Side-chain recognition between a minibinder and a ribosomal RNA methyltransferase

The target was ribosomal RNA large subunit methyltransferase H from a Candidatus Saccharibacteria bacterium: MTITILSVGARPKAETATLLNDFLKRLPKHIRVNWQFIKHGNGTPEVSKQQEAELILRAIPAKTKVILLDEQGKQLSSPELARTVFGKADDVCFIIGGAYGVSKIVQDRAELVWSLGKLVYPHQLVRIIIAEQLYRAHSIHIGHPYHHA

The starting binder had 71 residues: QNGFEPMSLEEYERILRRAAAVIYREEKEEREEEGMEEEEIEEEMEELRPLLTAVEKELFREYAEWYNDRQ

Predicted starting complex, target first:
């Protein structure tokens, strides 16, 4: 299975990239994690979000479950995340929006909207949290029988 | 089960602490490169520090609960 993470903003610096890999390298080889970094928009919030939406929608892989990160979304327990991501062999695409979030057209494309909480996090921290949550969700998935829950 | 060996609590905590330190440094360096006043940088970094601590504590607490309950 392939997990794609579309993240608006610059590529991580070397040390941050190493930290992301510290979690993700522990995933088995048949689970591939593919980061794509989307150029942030410019101008007013609405113009910026529209520019980003065009790039995001083009980058979403075919036939993938789209999970949007948004503070207005649903908070998920680690077992819920494990079932959502690893419960089926479907490919998954996470979207981390820019400074103003995402436009409605991106929101409407999402099958699930996931909240990490109500606080505003630095972008690199959001990326690290997702890497950690994928590691934990996978650990729960293979450490517990989820096939009938 | 399945030969699975999760990260020890010590290793997991070490990675989280390193992540917090790296983010703190990168956020500070970015503000310095933008030419922000030293006093303003200190104020913003003092706001960031408790956020990083809270995230580290929450993630560790949830992982430790799972780690201790796994069988």
């Amino acid at each position: 299975m392939t997990i794609t993470i579309l993240s608006v903003g610059a590529r991580p610096k070397a040390e941050t990239a190493t930290l992301l890999n510290d979690f993700l390298k522990r995933l088995p080889k048949h689970i591939r994690v593919n980061w794509q970094f989307i150029k942030h928009g410019n101008g007013t919030p609405e113009v910026s979000k529209q520019q980003e939406a065009e790039l995001i929608l083009r980058a979403i892989p075919a036939k993938t479950k789209v999970i949007l990160l948004d503070e207005q979304g649903k908070q998920l327990s680690s077992p819920e995340l494990a079932r959502t991501v690893f419960g089926k062999a479907d490919d998954v695409c996470f979207i981390i929006g820019g400074a103003y979030g995402v436009s409605k057209i991106v929101q409407d494309r999402a099958e699930l909207v996931w909240s990490l909480g109500k606080l505003v996090y630095p972008h690199q921290l959001v990326r690290i949290i997702i890497a950690e949550q994928l590691y934990r969700a996978h650990s729960i998935h293979i450490g517990h029988p989820y096939h009938h829950a | 089960q399945n030969g699975f060996e999760p990260m020890s609590l010590e290793e997991y905590e070490r990675i989280l602490r390193r992540a917090a330190a790296v983010i703190y440094r990168e956020e500070k360096e970015e503000r310095e490169e933008e030419g922000m006043e030293e006093e303003e940088i200190e104020e913003e970094m003092e706001e960031l520090r408790p956020l990083l601590t809270a995230v580290e504590k929450e993630l560790f607490r949830e992982y430790a609960e799972w780690y201790n309950d796994r069988q």

The site combined hydrophobic target residues, including Leu19, Phe23, Leu125 and Ile128, with charged ones such as Glu15, Arg26, Glu132 and Arg136. The binder covered it with an opening loop and two helices. All structures and outcomes came from computational prediction, not from experiment. Each candidate carried substitutions in the binder and was compared with the incumbent, the best design so far.

Given tryptophan in place of Glu26, the first candidate was expected to fall far short of the starting design. From the first helix, the glutamate had touched target Lys13 and hydrogen-bonded to Thr16. The variant could not be docked with confidence, so one can only infer that a bulky ring suited this polar spot poorly.

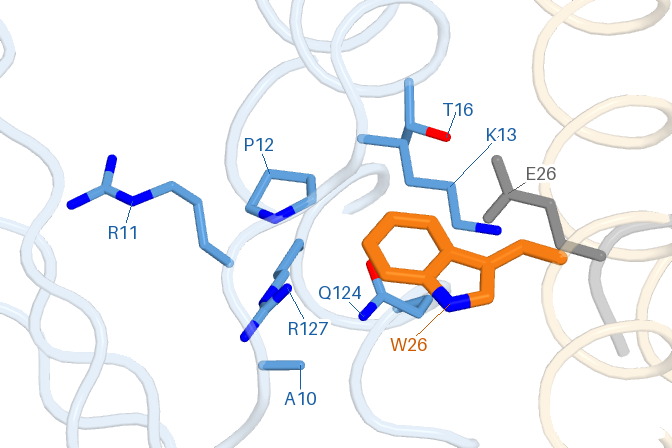
Tryptophan in place of Glu26 near target Lys13 and Thr16, with the old side chain gray, the new one orange and target residues blue. Dashes in these pictures mark polar contacts in a single prediction; a bond that most other predictions lack is treated as absent in the text.

With leucine in place of Trp66, predicted engagement intensified greatly, and this candidate became the incumbent. The tryptophan, in the second helix, had rested on target Ser139 and Ile140. Leucine kept only Ile140, a natural aliphatic partner, while binder Tyr63 lost contact with target Arg136. These contacts did not explain so large a gain.

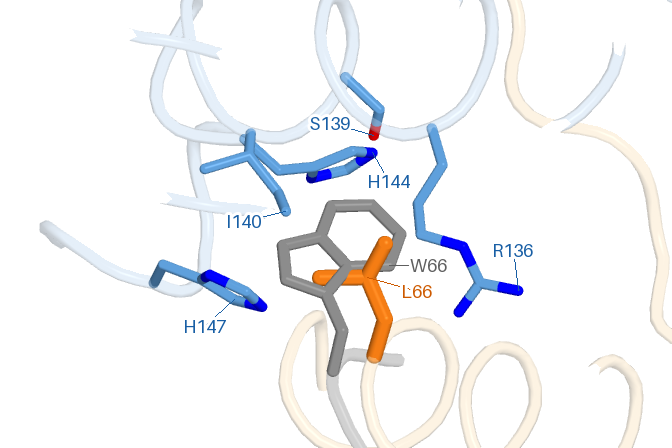
Leucine in place of Trp66, near target Arg136, Ser139 and Ile140.

Introducing tryptophan in place of Asn2, methionine in place of Arg18 and tryptophan in place of Glu27 hurt predicted binding badly. Trp2 only grazed the target, and Trp27 lay against target Pro122 as the glutamate had. Met18 still touched target Leu19 but forfeited a salt bridge to Glu15, a plausible cost that could not be separated from the other changes.

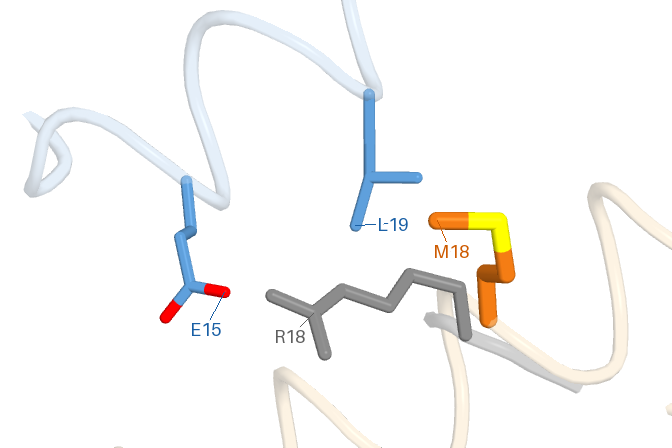
Methionine in place of Arg18, with target Glu15 and Leu19.

For tyrosine in place of Phe4, glutamate in place of Tyr12 and alanine in place of Leu52, computed binding strength shrank sharply, and no reliable complex emerged. Phe4 had contacted target Tyr135, Ser139 and Ile142, while Leu52 had merely brushed Leu125. Suspicion fell on Tyr12, which had packed against target Phe23 and hydrogen-bonded to Glu132 and Arg136. Glutamate would remove that ring and put a negative charge near Glu132.

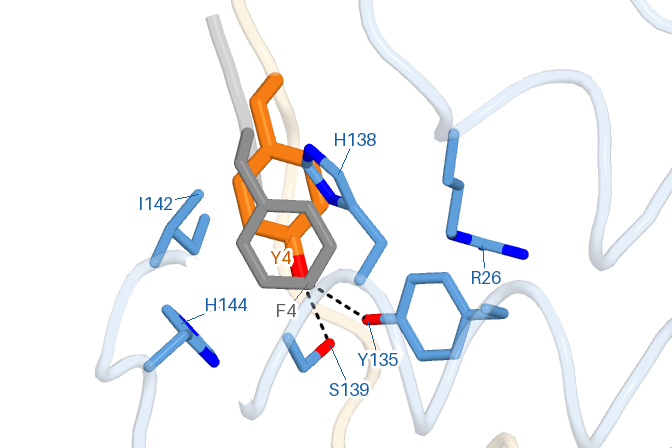
Tyrosine in place of Phe4, near target Tyr135, Ser139 and Ile142.

A candidate with tyrosine in place of Phe4, methionine in place of Leu59 and tryptophan in place of Leu66 showed essentially unchanged predicted binding. Tyr4 hydrogen-bonded to target Ser139, Met59 traded a backbone hydrogen bond with Arg136 for packing on Glu132, and Trp66 regained Ser139. Restoring the tryptophan carried no evident penalty here, so leucine's advantage apparently depended on context.

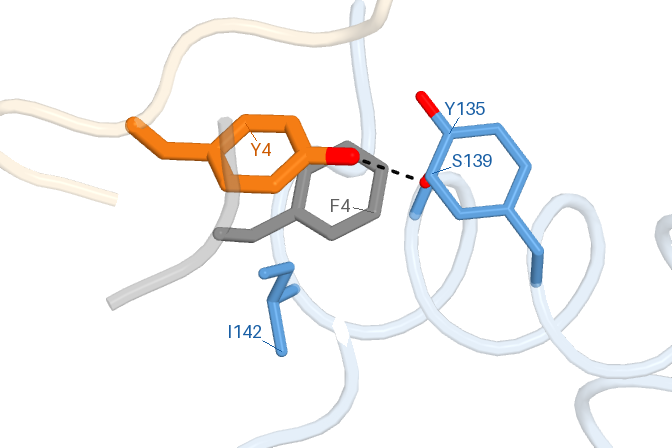
Tyrosine in place of Phe4 near target Tyr135, Ser139 and Ile142, with the old binder laid onto the new pose.

Given methionine in place of Ala19, the variant was expected to surpass the incumbent, and it took over. Alanine, midway along the first helix, had touched target Leu19 and Ile128. Methionine kept both and reached Leu125, while binder Ile23 gained contact with target Gln124. The longer, flexible side chain probably filled this hydrophobic patch more completely.

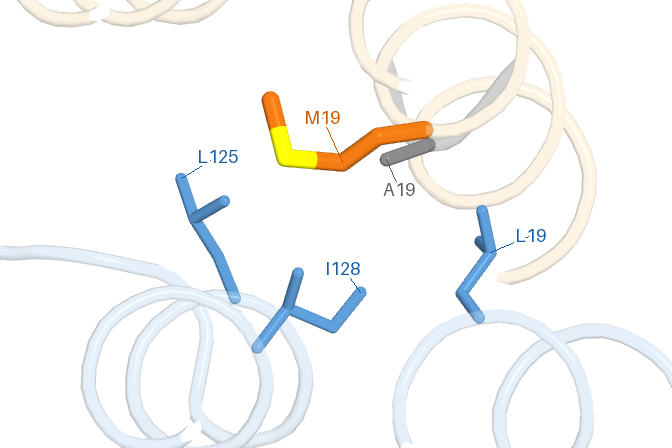
Methionine in place of Ala19, among target Leu19, Leu125 and Ile128.

With tyrosine in place of Phe4 alone, engagement likely remained steady. The loop's ring stayed on target Ile142 but left Ser139, and the added hydroxyl brought no apparent benefit.

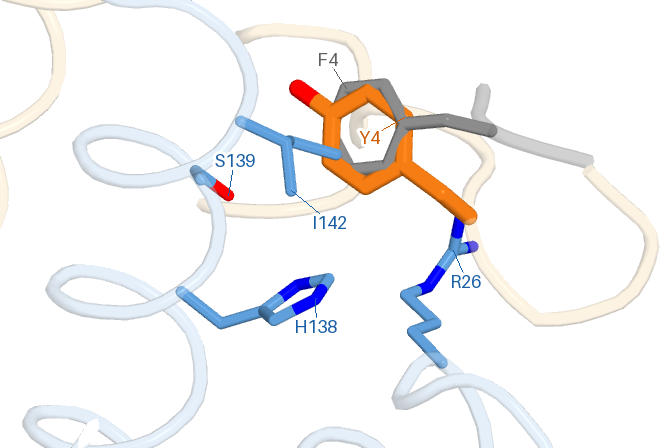
Tyrosine in place of Phe4, beside target Ser139 and Ile142.

Combining tyrosine in place of Phe4, proline in place of Ser8 and methionine in place of Leu59 was neutral for predicted binding. Tyr4 met target His138 and Ile142, Pro8 brushed Arg26, and Met59 again exchanged the backbone bond to Arg136 for contact with Glu132. The incumbent stood.

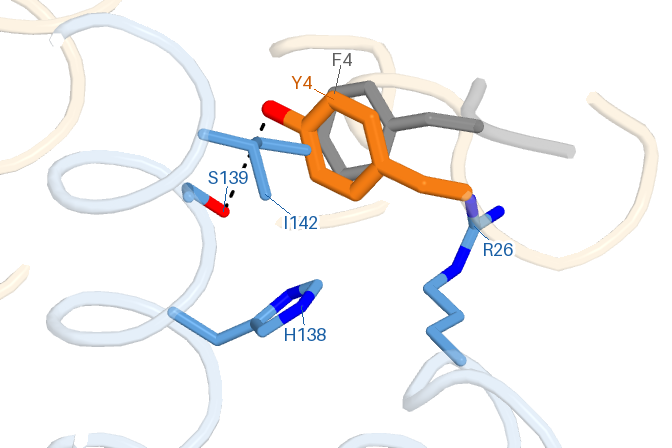
Tyrosine in place of Phe4, near target His138, Ser139 and Ile142.

For alanine in place of Met19, tyrosine in place of Asn68 and alanine in place of Asp69, modelled binding strength shrank. Position 68 made no lasting contact either way, and Ala69 only skimmed target Tyr146. Ala19 gave up target Leu125, the likeliest cause, since this reversed the earlier gain.

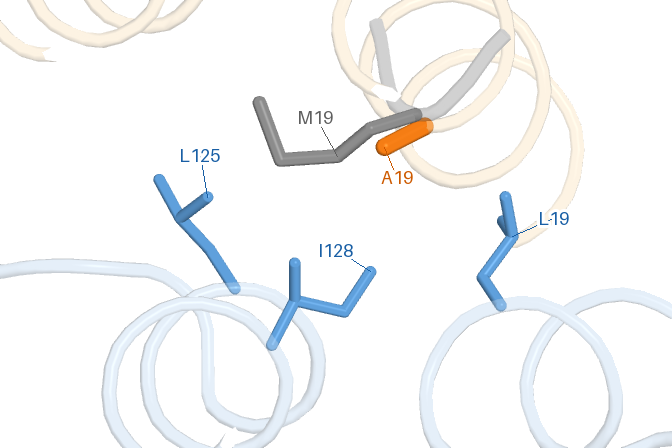
Alanine in place of Met19, among target Leu19, Leu125 and Ile128.

The candidate with only tyrosine in place of Asn68 showed unchanged predicted binding. Neither side chain held contact with the target, suggesting that this substitution had contributed little to the preceding loss.

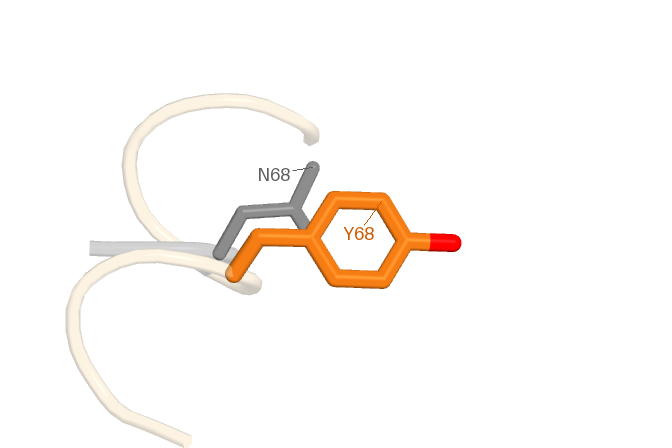
Tyrosine in place of Asn68, with no target residue close enough to draw.

Given glutamine in place of Glu26, methionine in place of Leu59 and tryptophan in place of Arg70, the variant was expected to outperform the incumbent, and all three were carried forward. Gln26 left target Lys13 but kept the hydrogen bond to Thr16, while shedding a negative charge close to Glu15. Met59 packed on target Glu132, as in earlier neutral candidates. Trp70 lay across target Ser139, Ile140 and Gly143, where arginine had made only glancing contact. Binder Phe4 also reached target Gly143, and binder Leu66 reached Arg136. Reduced repulsion and broader packing were both plausible causes, but neither was isolated.

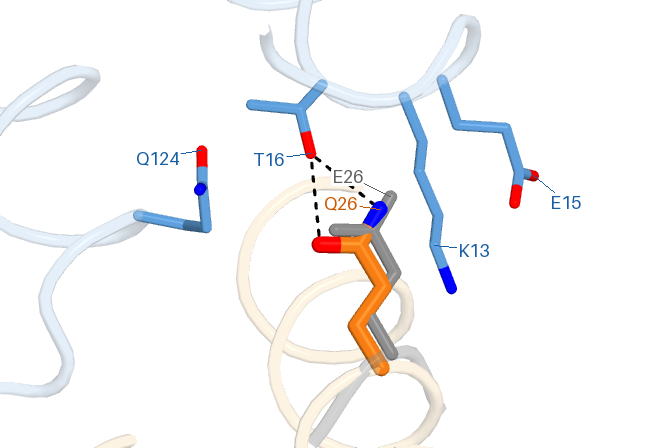
Glutamine in place of Glu26, near target Lys13, Glu15 and Thr16.

With glutamate in place of Ala21, engagement likely held level. Neither residue settled against the target, although binder Arg18 switched its salt bridge from target Asp22 to Glu15, apparently an even exchange.

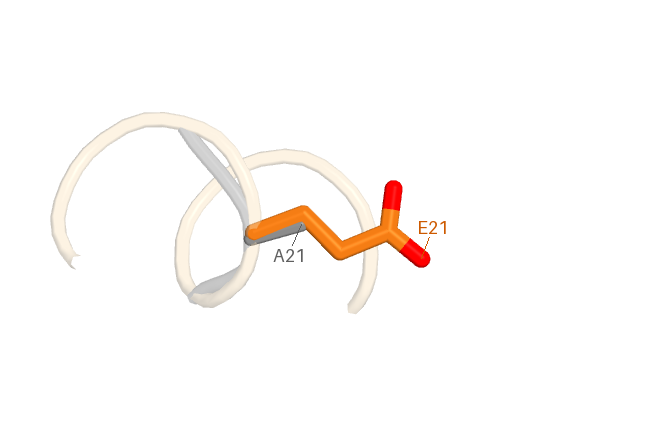
Glutamate in place of Ala21, with no target residue near enough to draw.

Phenylalanine in place of Leu51 made little difference to predicted binding. The ring met the same target loop residues, Leu119 and Tyr121, while binder Leu48 lost target Pro122. The extra bulk found no new partner.

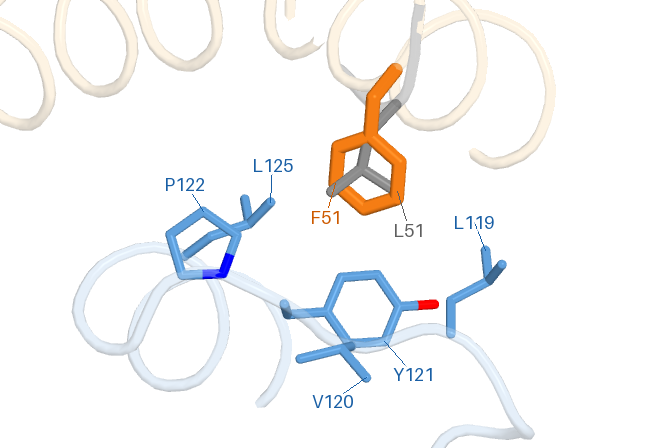
Phenylalanine in place of Leu51, beside target Leu119, Tyr121 and Pro122.

For aspartate in place of Glu62, computed binding strength persisted. The shorter acid still formed the salt bridge with target Arg136, whose flexible side chain could presumably accommodate either length.

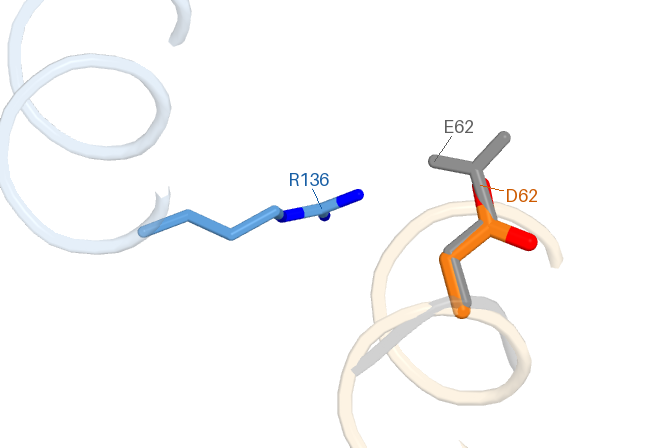
Aspartate in place of Glu62, with target Arg136.

A candidate with tryptophan in place of Tyr12, valine in place of Met19 and phenylalanine in place of Glu29 showed far poorer predicted binding. Trp12 kept target Phe23 and added Tyr135, but lost the hydrogen bonds to Glu132 and Arg136. The short, branched Val19 no longer reached target Leu125 or Ile128, and Phe29 replaced a salt bridge to Lys13 with simple packing. Any of these losses could have contributed.

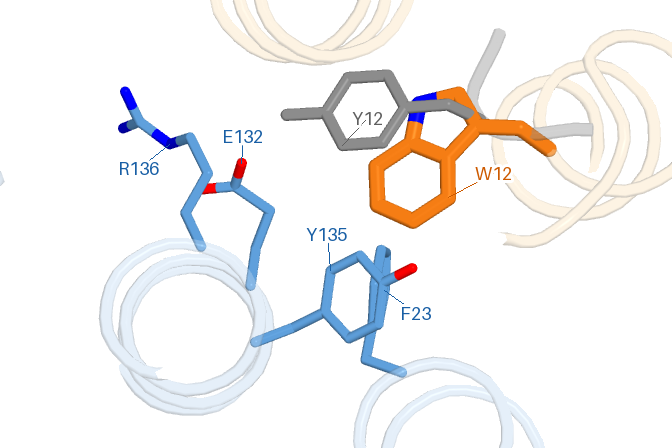
Tryptophan in place of Tyr12, near target Phe23, Glu132, Tyr135 and Arg136.

Given tyrosine in place of Glu11, threonine in place of Arg25 and serine in place of Glu62, the variant was expected to equal the incumbent. Salt bridges to target Arg26, Glu15 and Arg136, respectively, all disappeared. Ser62 hydrogen-bonded to Arg136 instead, and the backbones of binder Glu5 and Met59 gained bonds to target Arg26 and Arg136. Either these compensated or the salt bridges had been worth little.

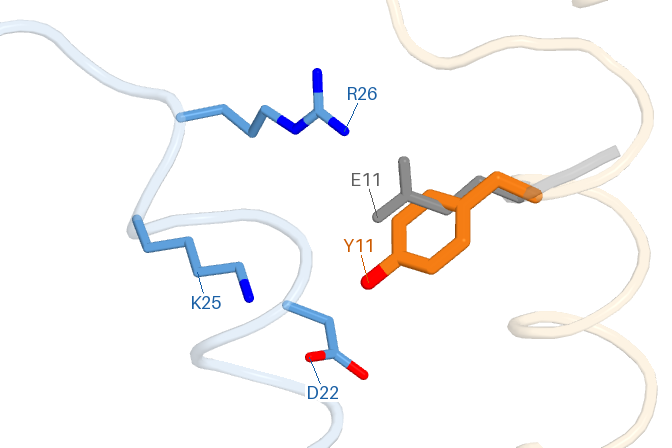
Tyrosine in place of Glu11, near target Asp22, Lys25 and Arg26.

With isoleucine in place of Leu51, engagement likely stayed about the same. The isomer retained target Tyr121 and released Leu119, suggesting that the latter contact was dispensable.

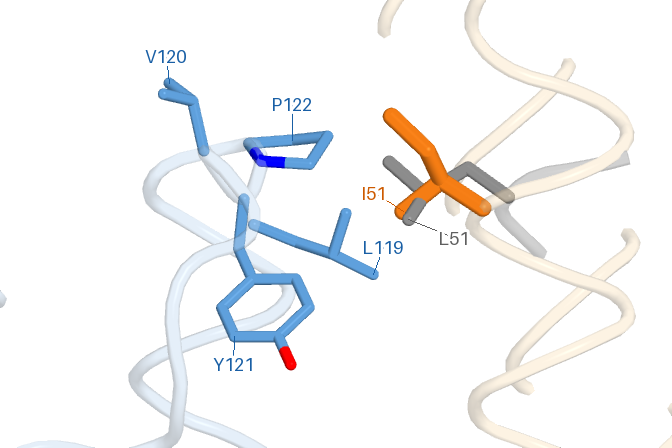
Isoleucine in place of Leu51, beside target Leu119 and Tyr121.

Introducing tyrosine in place of Ile15, glutamine in place of Arg25 and serine in place of Gln26 hurt predicted binding. Tyr15 kept target Asp22 and Phe23, added Leu19 and Ile128, and hydrogen-bonded to the Leu19 backbone. Gln25 lost the salt bridge to target Glu15, and Ser26 lost the hydrogen bond to Thr16. Since that bridge had been removed before without net harm, the shortened residue 26 or crowding by Tyr15 seemed likelier causes.

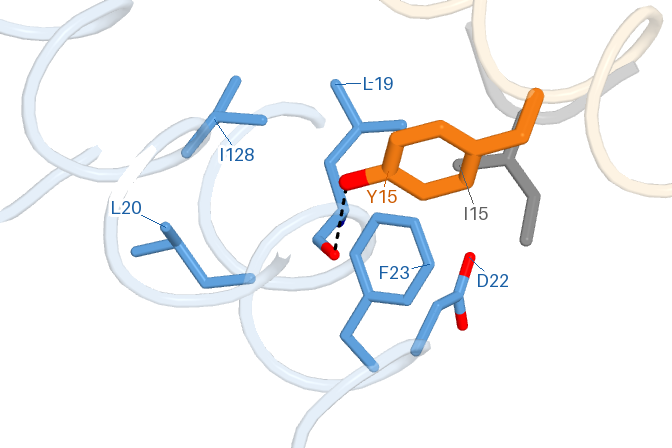
Tyrosine in place of Ile15, near target Leu19, Asp22, Phe23 and Ile128.

The best design overall carried Met19, Gln26, Met59, Leu66 and Trp70, and was predicted to bind far better than the start, with a confidently modelled interface: QNGFEPMSLEEYERILRRMAAVIYRQEKEEREEEGMEEEEIEEEMEELRPLLTAVEKEMFREYAELYNDWQ

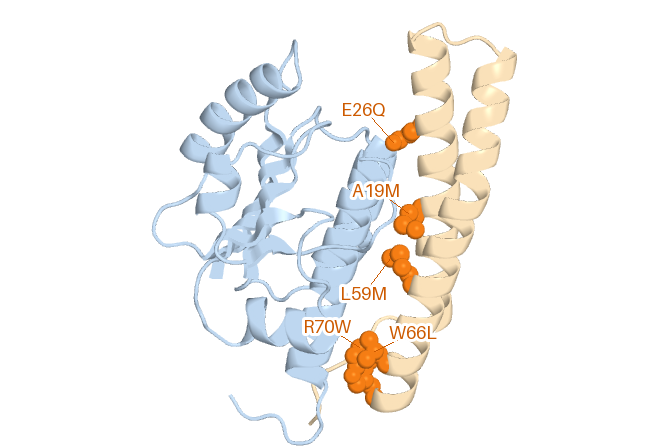
The final complex, with the target pale blue, the binder pale orange and side chains that differ from the start as orange spheres.

For this target, the predictions favored a long, flexible hydrophobic side chain at binder position 19, spanning target Leu19, Leu125 and Ile128. They favored leucine at 66 against target Ile140, though not in every context. Tyr12, with its ring on target Phe23 and its hydrogen bonds to Glu132 and Arg136, appeared worth keeping, as did Arg18, although neither was tested alone. Position 26 seemed to need a polar side chain able to reach target Thr16, and glutamine there was favored as a group with Met59 and with Trp70 over target Ser139 to Gly143.

Position 4 accepted either phenylalanine or tyrosine, 51 accepted several hydrophobic shapes, and 62 accepted either acid, while the substitutions at 21 and 68 made little difference. The predictions argued against tryptophan at 26 and, less directly, against short side chains at 19 or giving up the hydrogen bonds made by positions 12 and 26.